# Shaping a nanobody against DNA polymerase III subunit epsilon

The target is DNA polymerase III subunit epsilon, or possibly one domain of it.

Target sequence: MDPELLSLLVTRTMPFGKYQGRLIADLPGPYLAWFARKGFPPGELGRLLALMLELDHNGLSSLLTPLRQSAGKPSDKSQGKPAGKSAGKSVGKP

The site is largely helical. Target leucines L6, L51, L55, L60, L63 and L67 join P66 in an oily surface, accompanied by polar E4, E54 and N58 and the N-terminal loop of M1, D2 and P3.

The binder is a 114-residue nanobody with three binding loops, CDR1 to CDR3, numbered sequentially along the chain.

Starting design: QVQLVESGGGLVQAGGSLRLSCAASGSISNVLLSGWYRQAPGKQRELVAAIFYNGIIVYADSVKGRFTLSRDNAKNTVYLQMNSLKPEDTAVYYCNVLRDRFYWGQGTQVTVSS

The predicted pose of the binder on its target:
């Protein structure tokens, strides 16, 4: 089991179907339950859907909030400039 | 494949403390999260506290500031320190871990008398 699998719930999107483009973590519980009845897709997508259903079924979906903030909020990219960072920062050094 | 054994439950007066332990028969350093749930008679099972593989801990609002979750990976054990107990904390407490699915312990009864 890849321990990073939980972060993928908040970074990967559904690649097809009624909720195409929505984060896996944002899929409705009934939609996830439908996959459990019909069979999950093979591969990583199926594992993510099954894991998300397990969290939803146990009432743990809100636990993903810290992961959303560490993985999903882009830094401010209003136009590039990563550079910019003007430097900063600096750890205080003399 | 993961066997979990809870201990530390019992009867305690309101305002008292208990420490629950959950020993796992296999390694828990690779689980996605582990934690404690509780179920009172006639109610649904609810989250009490959980710790993620990366060390983030979350608590139910009803126990914040009173309960403390910790994990000892070398001993494959998760602990729940429960302070300032109230009668509404009375429930069966279940330890769990999440790998490919949730695995649950058998539960330990906590009863808080007024």
């Amino acid at each position: 089991m890849d321990p990073e699998l939980l972060s993928l719930l908040v970074t990967r999107t559904m690649p097809f179907g009624k909720y195409q483009g929505r984060l896996i973590a944002d899929l409705p519980g009934p939609y996830l339950a439908w996959f459990a009845r019909k069979g999950f897709p093979p591969g990583e997508l199926g594992r993510l859907l099954a894991l998300m259903l397990e969290l939803d079924h146990n009432g743990l979906s809100s636990l993903l909030t810290p992961l959303r903030q560490s993985a999903g909020k882009p830094s401010d990219k209003s136009q590039g400039k990563p550079a910019g960072k003007s430097a900063g920062k600096s750890v205080g050094k003399p | 494949q993961v066997q979990l054994v809870e201990s530390g439950g019992g009867l305690v007066q309101a305002g008292g403390s208990l420490r629950l332990s959950c020993a796992a028969s296999g390694s828990i350093s690779n689980v996605l999260l582990s934690g404690w749930y509780r179920q009172a008679p006639g109610k649904q099972r609810e989250l009490v506290a959980a710790i993620f593989y990366n060390g983030i801990i979350v608590y139910a609002d009803s126990v914040k500031g009173r309960f403390t979750l910790s994990r000892d990976n070398a001993k494959n054990t998760v602990y729940l320190q429960m302070n300032s107990l109230k009668p509404e904390d009375t429930a069966v407490y279940y330890c769990n871990v999440l790998r490919d699915r949730f695995y649950w312990g058998q539960g330990t009864q906590v009863t808080v008398s007024s």

Every structure and outcome here is predicted, not measured. Each mutant is built on the incumbent, the best design so far, and its replacements carry forward only if it outranks that design.

## R101V and F102S

In CDR3, R101 grazes target E54. F102 hydrogen-bonds to E54 through its backbone and rests against target E54, L55, N58 and L60. Might this mutant be expected to bind more poorly?

Result: Yes, much poorer binding is expected, and no reliable pose emerges. Serine probably leaves the target's leucines uncovered, though R101V may share the blame.

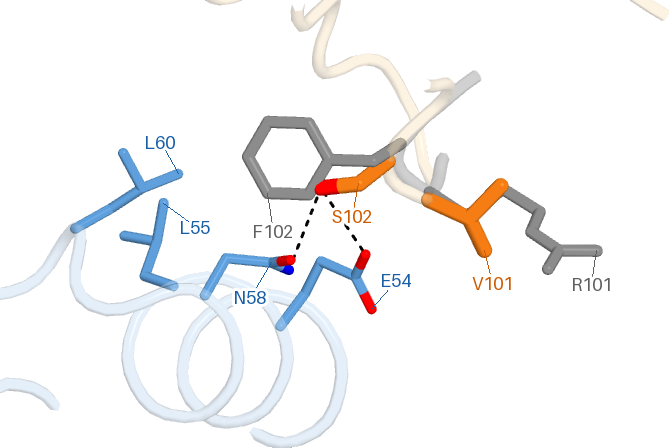
F102S and R101V near target E54, L55, N58 and L60, with old side chains gray, new ones orange and target residues blue. Here and below, any dashes link polar atoms that lie close in one sampled model; the text follows the consensus of the predictions, so the two can differ.

## N54R and I56L

In CDR2, N54 just reaches target L67, and I56 brushes target P66. What is the predicted effect of these replacements on binding?

Result: Positive, and this mutant becomes the incumbent. R54 forms a salt bridge with target E4, while L56 settles against P66. Pairing opposite charges plausibly helps, but the two contributions cannot be separated.

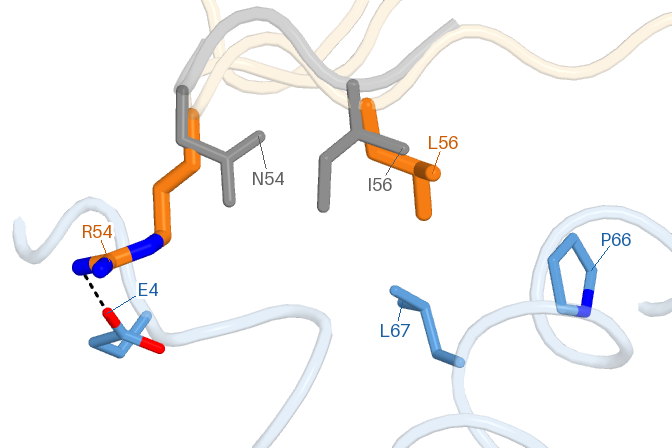
I56L and N54R with target E4, P66 and L67, the old binder overlaid on the new pose.

## F52Q

F52 in CDR2 lies against target L6, L63 and L67. True or false: F52Q is predicted to cost the binder some of its binding.

Result: True, much of the predicted binding is lost, and the mutant cannot be placed with confidence. A flexible, polar glutamine is probably a poor substitute for a ring among leucines.

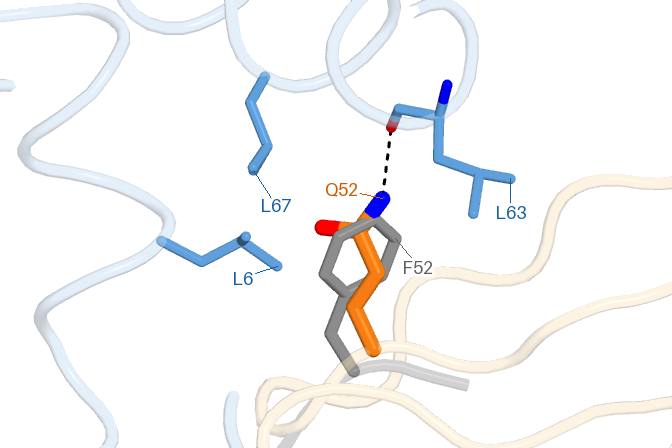
F52Q beside target L6, L63 and L67.

## F102K

F102 in CDR3 covers target L55 and L60, alongside E54 and N58. How would F102K change the modelled interaction?

Result: It would weaken it greatly, leaving no dependable pose. Lysine might seem a good partner for target E54, but the ring's nonpolar surface apparently matters more.

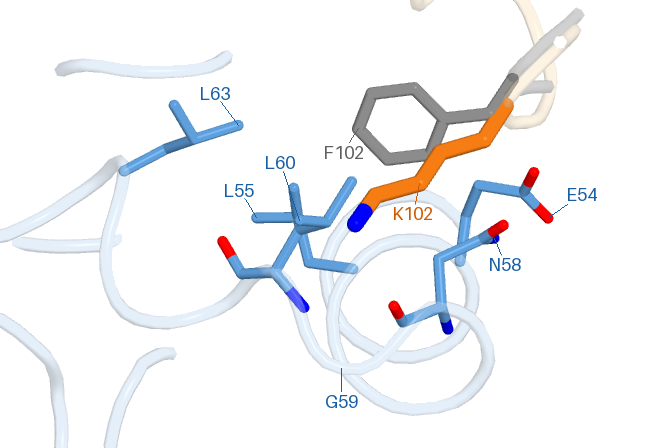
F102K overlaid on the earlier pose, near target E54, L55, N58, L60 and L63.

## F52Y

The ring of F52 meets target L6, L63 and L67, and tyrosine adds a hydroxyl to it. Might the F52Y mutant be expected to bind more poorly?

Result: No; it should bind far better, and it takes over as incumbent. Y52 stays against target L63 and L67 and hydrogen-bonds to the L63 backbone. The likely advantage is a polar anchor gained without giving up the ring.

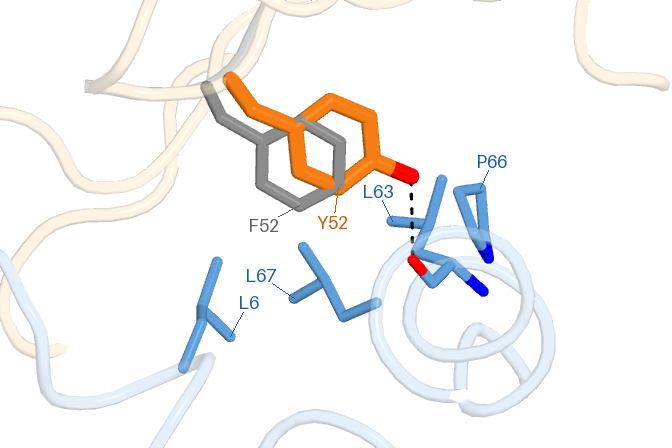
F52Y among target L6, L63, P66 and L67.

## L33N, R54L, L56I and R101N

L33 in CDR1 touches target L6 and L63. Binder R54 pairs with target E4, L56 skims target P66, and R101 leans on target E54. What is the predicted effect on binding?

Result: Negative, strongly so, with no trustworthy pose. Losing the salt bridge and putting polar asparagine against leucines could both hurt, but no single replacement can be blamed.

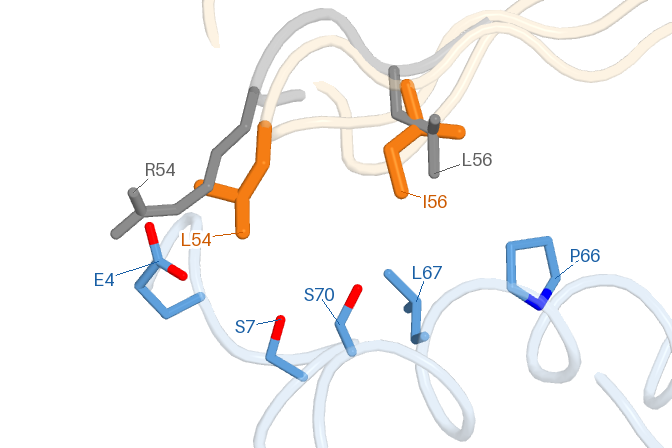
R54L and L56I overlaid on the earlier pose, near target E4, P66 and L67.

## S29D, V31I, V58T and R99L

S29 and V31 in CDR1 make no lasting target contact. V58 in CDR2 rests on target P66, and R99 in CDR3 grazes target M1. True or false: these replacements should cost some binding.

Result: False; the mutant gains predicted binding and becomes the incumbent. D29 lies against target M1, and both D29 and the unchanged N30 hydrogen-bond to the M1 backbone. N30 also meets target P3, while binder L32 loses touch with target L5.

T58 keeps the P66 contact, L99 brushes target M1 and L51, and I31 remains uninvolved. The new hold on the N-terminus may explain the gain, though no replacement is tested alone.

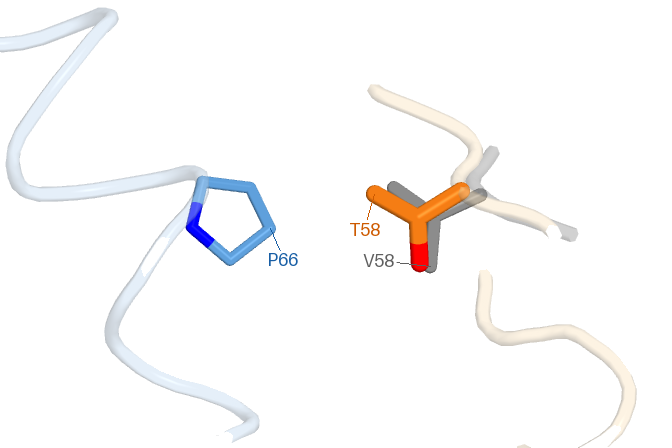
V58T next to target P66.

## L33F

L33 in CDR1 sits against target L6 and L63. How would L33F change the computed interaction?

Result: It would weaken it sharply. F33 keeps L63 but loses L6, and binder D29 and N30 lose their hydrogen bonds to target M1, along with the N30 contact with P3. The bulkier ring may shift CDR1 away from the N-terminus.

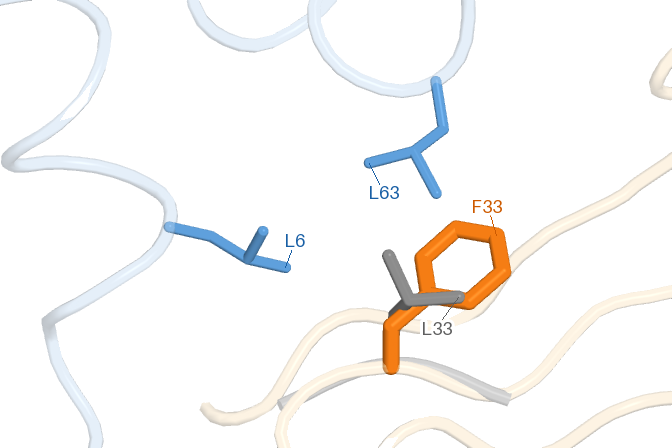
L33F with target L6 and L63.

## Y52G, L56V, T58V and N96F

Y52 contacts target L6, L63 and L67 and bonds to the L63 backbone. Binder L56 skims target P66 and L67, T58 rests on P66, and N96 in CDR3 just reaches target L60. Might this mutant be expected to bind more poorly?

Result: Yes, far poorer binding is expected, and its placement is uncertain. Glycine removes both ring and hydroxyl, making Y52G the leading suspect, though the other replacements may contribute.

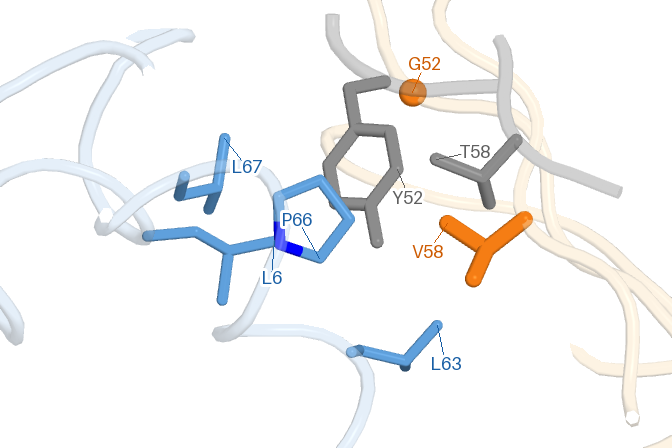
Y52G and T58V near target L6, L63, P66 and L67.

## I31A and L33V

In CDR1, I31 has no consistent target partner, while L33 touches target L6 and L63. What verdict describes the predicted effect on binding?

Result: Negative, by a wide margin. V33 still reaches both leucines and A31 touches nothing steadily, yet D29 and N30 lose their bonds to target M1, and N30 leaves P3. Either replacement might alter the shape of the loop.

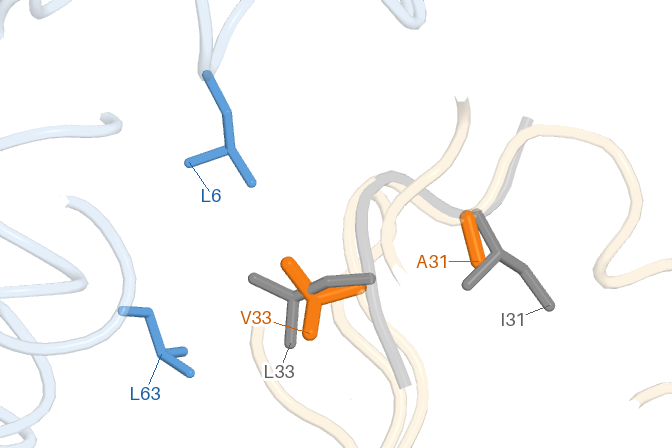
L33V and I31A near target L6 and L63.

## L33F and F102I

L33 meets target L6 and L63. F102 spans target E54, L55, N58, L60 and L63, with its backbone bond to E54. True or false: this pair is predicted to cost binding.

Result: True, a great deal of predicted binding is lost. F33 reaches target L6, L55, L60 and L63, I102 keeps the old contacts except L63, and binder W104 gains a hydrogen bond to target N58. However, D29 and N30 again lose their bonds to M1, and N30 leaves P3, as with L33F alone. Contacts gained elsewhere apparently do not compensate.

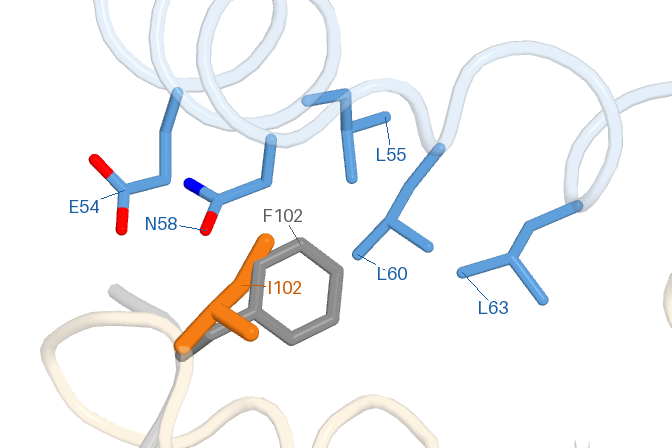
F102I against target E54, L55, N58, L60 and L63.

## L32V, Y52L, Y53K and L99I

Binder L32 contacts target M1, P3 and L51. Y52 anchors to target L63 between L6 and L67, Y53 rests on P3, and L99 brushes M1 and L51. How would these replacements change the predicted interaction?

Result: They would weaken it severely, and no convincing pose is found. Leucine at 52 stays oily but cannot supply the hydroxyl bond, and the changes facing P3 may add to the damage.

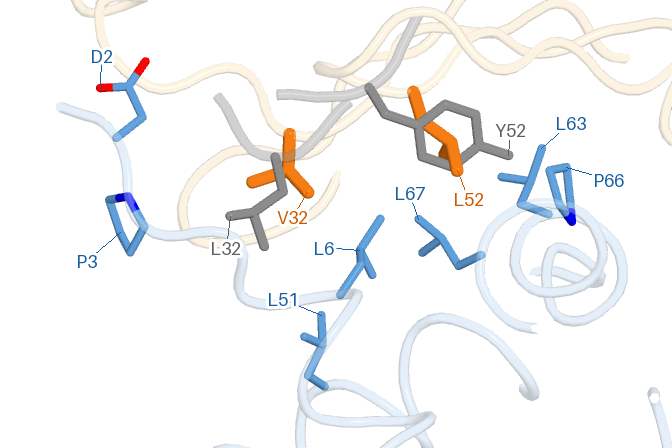
L32V and Y52L near target P3, L6, L51, L63 and L67.

## F102E

F102 lies across target L55, L60 and L63, next to E54 and N58. Might the F102E mutant be expected to bind more poorly?

Result: Yes, much weaker binding is expected, without a reliable pose. Glutamate would put a charge against leucines and might repel target E54. Since lysine also fares badly, the lost ring is the likelier common cause.

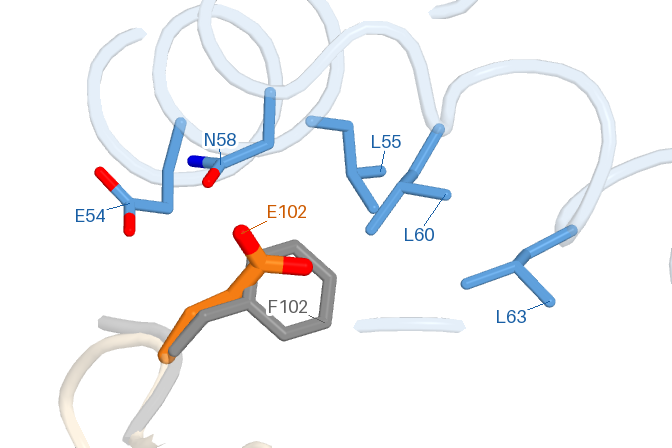
F102E overlaid on the earlier pose, beside target E54, L55, N58, L60 and L63.

## L32I, L33Y, T58Y and F102T

Binder L32 touches target M1, P3 and L51, and L33 touches L6 and L63. T58 meets target P66, while F102 covers the patch around target L55 and L60. What is the computed effect on binding?

Result: Negative, heavily so, and the pose is unresolved. A ring at 33 and a polar residue at 102 both echo earlier setbacks, but their shares here are unknown.

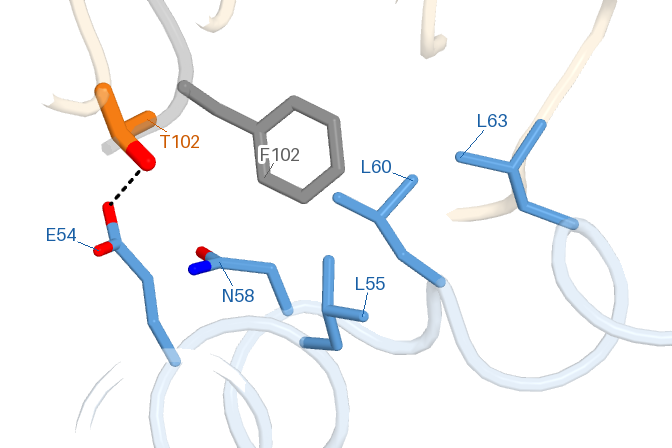
F102T near target E54, L55, N58, L60 and L63.

## Y53G and L98M

Y53 in CDR2 rests on target P3, and L98 in CDR3 on target L51. True or false: these replacements would cost some predicted binding.

Result: True, and the predicted loss is large. G53 makes no lasting contact, M98 trades L51 for target E54 and L55, and D29 loses its bond to M1. Uncovering P3 may loosen the hold on the N-terminus, though L98M could also be responsible.

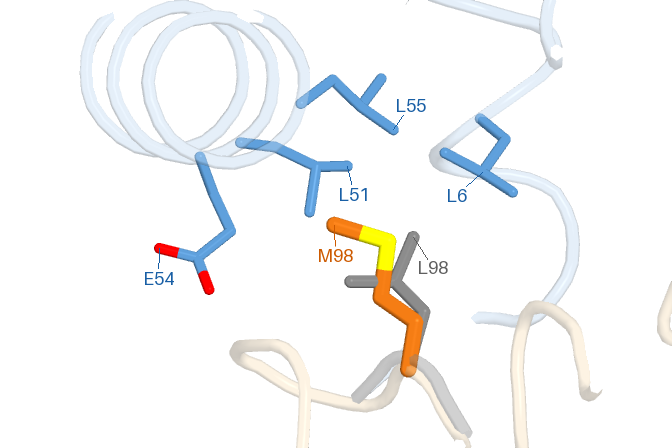
L98M among target L6, L51, E54 and L55.

## Y52F

Y52 touches target L6, L63 and L67 and hydrogen-bonds to the L63 backbone. How would Y52F change the modelled interaction?

Result: It would weaken it. F52 contacts target L6, P66 and L67 but no longer holds L63. Binder R54 gains contact with target E4, while L33 loses L6 and F102 loses L63. This reversal suggests that the hydroxyl helps seat the surrounding interface.

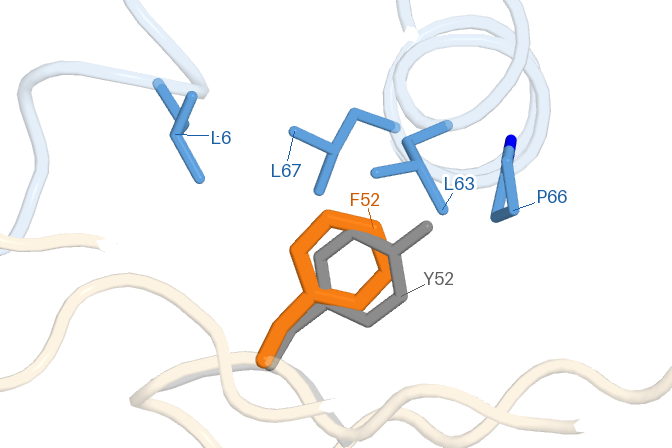
Y52F with target L6, L63, P66 and L67.

## L99D and F102N

In CDR3, L99 lightly touches target M1 and L51, and F102 spans target E54, L55, N58, L60 and L63. Might this mutant be expected to bind more poorly?

Result: Yes, far poorer binding is expected, with no credible pose. Both replacements bring polar groups to mostly oily surroundings, and either could be costly.

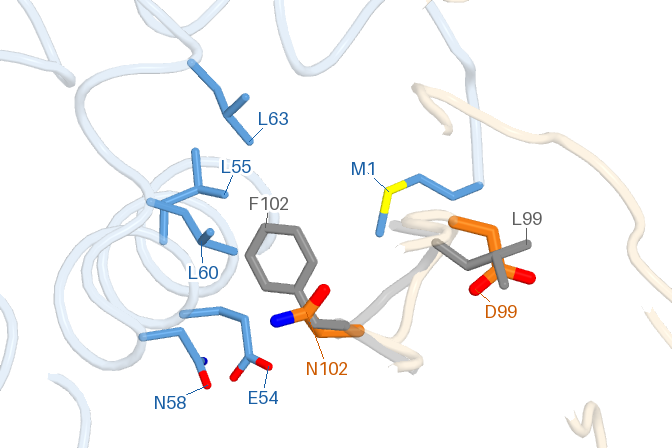
F102N and L99D near target M1, E54, L55, N58 and L60.

## F102H

The F102 ring covers target L55, L60 and L63, and histidine also carries an aromatic ring. What is the predicted effect of F102H on binding?

Result: Negative, and markedly so; the mutant cannot be confidently positioned. Histidine is smaller and more polar, which suggests that aromatic character alone does not satisfy these leucines.

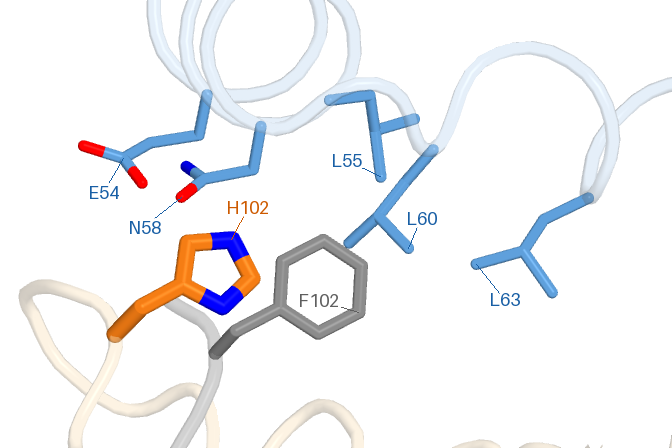
F102H beside target E54, L55, N58, L60 and L63.

## A50E and F102G

A50 in CDR2 grazes target L63, which F102 also touches along with target E54, L55, N58 and L60. True or false: this pair should cost some binding.

Result: True, predicted binding falls steeply and no firm pose remains. Glycine would leave the leucine patch bare, and glutamate would bring a charge near L63. Either might account for the loss.

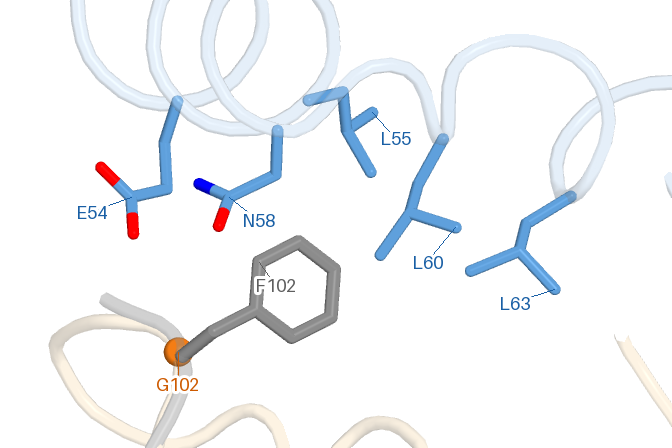
F102G overlaid on the earlier pose, near target E54, L55, N58, L60 and L63.

## What this target wants from a binder

The best design carries S29D, V31I, F52Y, N54R, I56L, V58T and R99L. It is predicted to bind far better than the starting design, with a confidently modelled interface.

Final design: QVQLVESGGGLVQAGGSLRLSCAASGSIDNILLSGWYRQAPGKQRELVAAIYYRGLITYADSVKGRFTLSRDNAKNTVYLQMNSLKPEDTAVYYCNVLLDRFYWGQGTQVTVSS

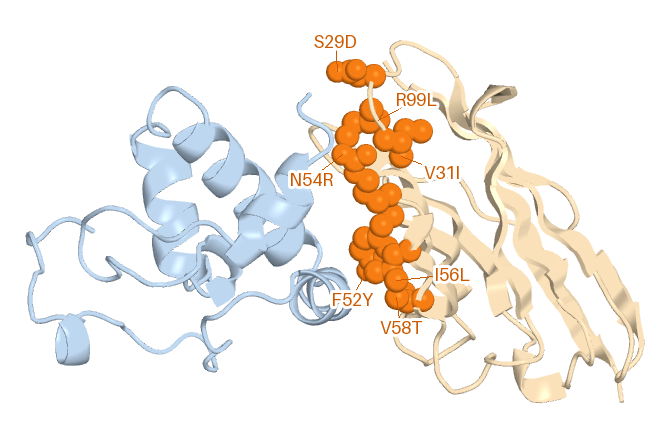
The final complex, with the target pale blue, the binder pale orange and side chains that differ from the start as orange spheres.

The predictions favor nonpolar cover for the target's leucines, secured by a few polar anchors. The clearest preferences are tyrosine at binder position 52, whose hydroxyl reaches the target L63 backbone, and phenylalanine at 102, whose ring spans target L55, L60 and L63. Leucine at 33 suits target L6 and L63 better than phenylalanine does. Framework residues Y37, L47 and W104 complete the cover of target L60 and L63, although they are never varied.

Around this core, the favored design holds the target's N-terminus with hydrogen bonds from D29 and N30 and nonpolar contacts from L32 and Y53. Binder R54 pairs with target E4, T58 meets P66, L98 meets L51, and R101 lies against target E54. Support for these individual choices is weaker, since none is changed on its own.

The predictions argue against charged or polar side chains at 102, giving up the ring or hydroxyl at 52, and extra bulk at 33. They also argue for caution with nearby changes in CDR1, because every mutant seen to lose the bonds to target M1 fares much worse, even when it gains contacts elsewhere.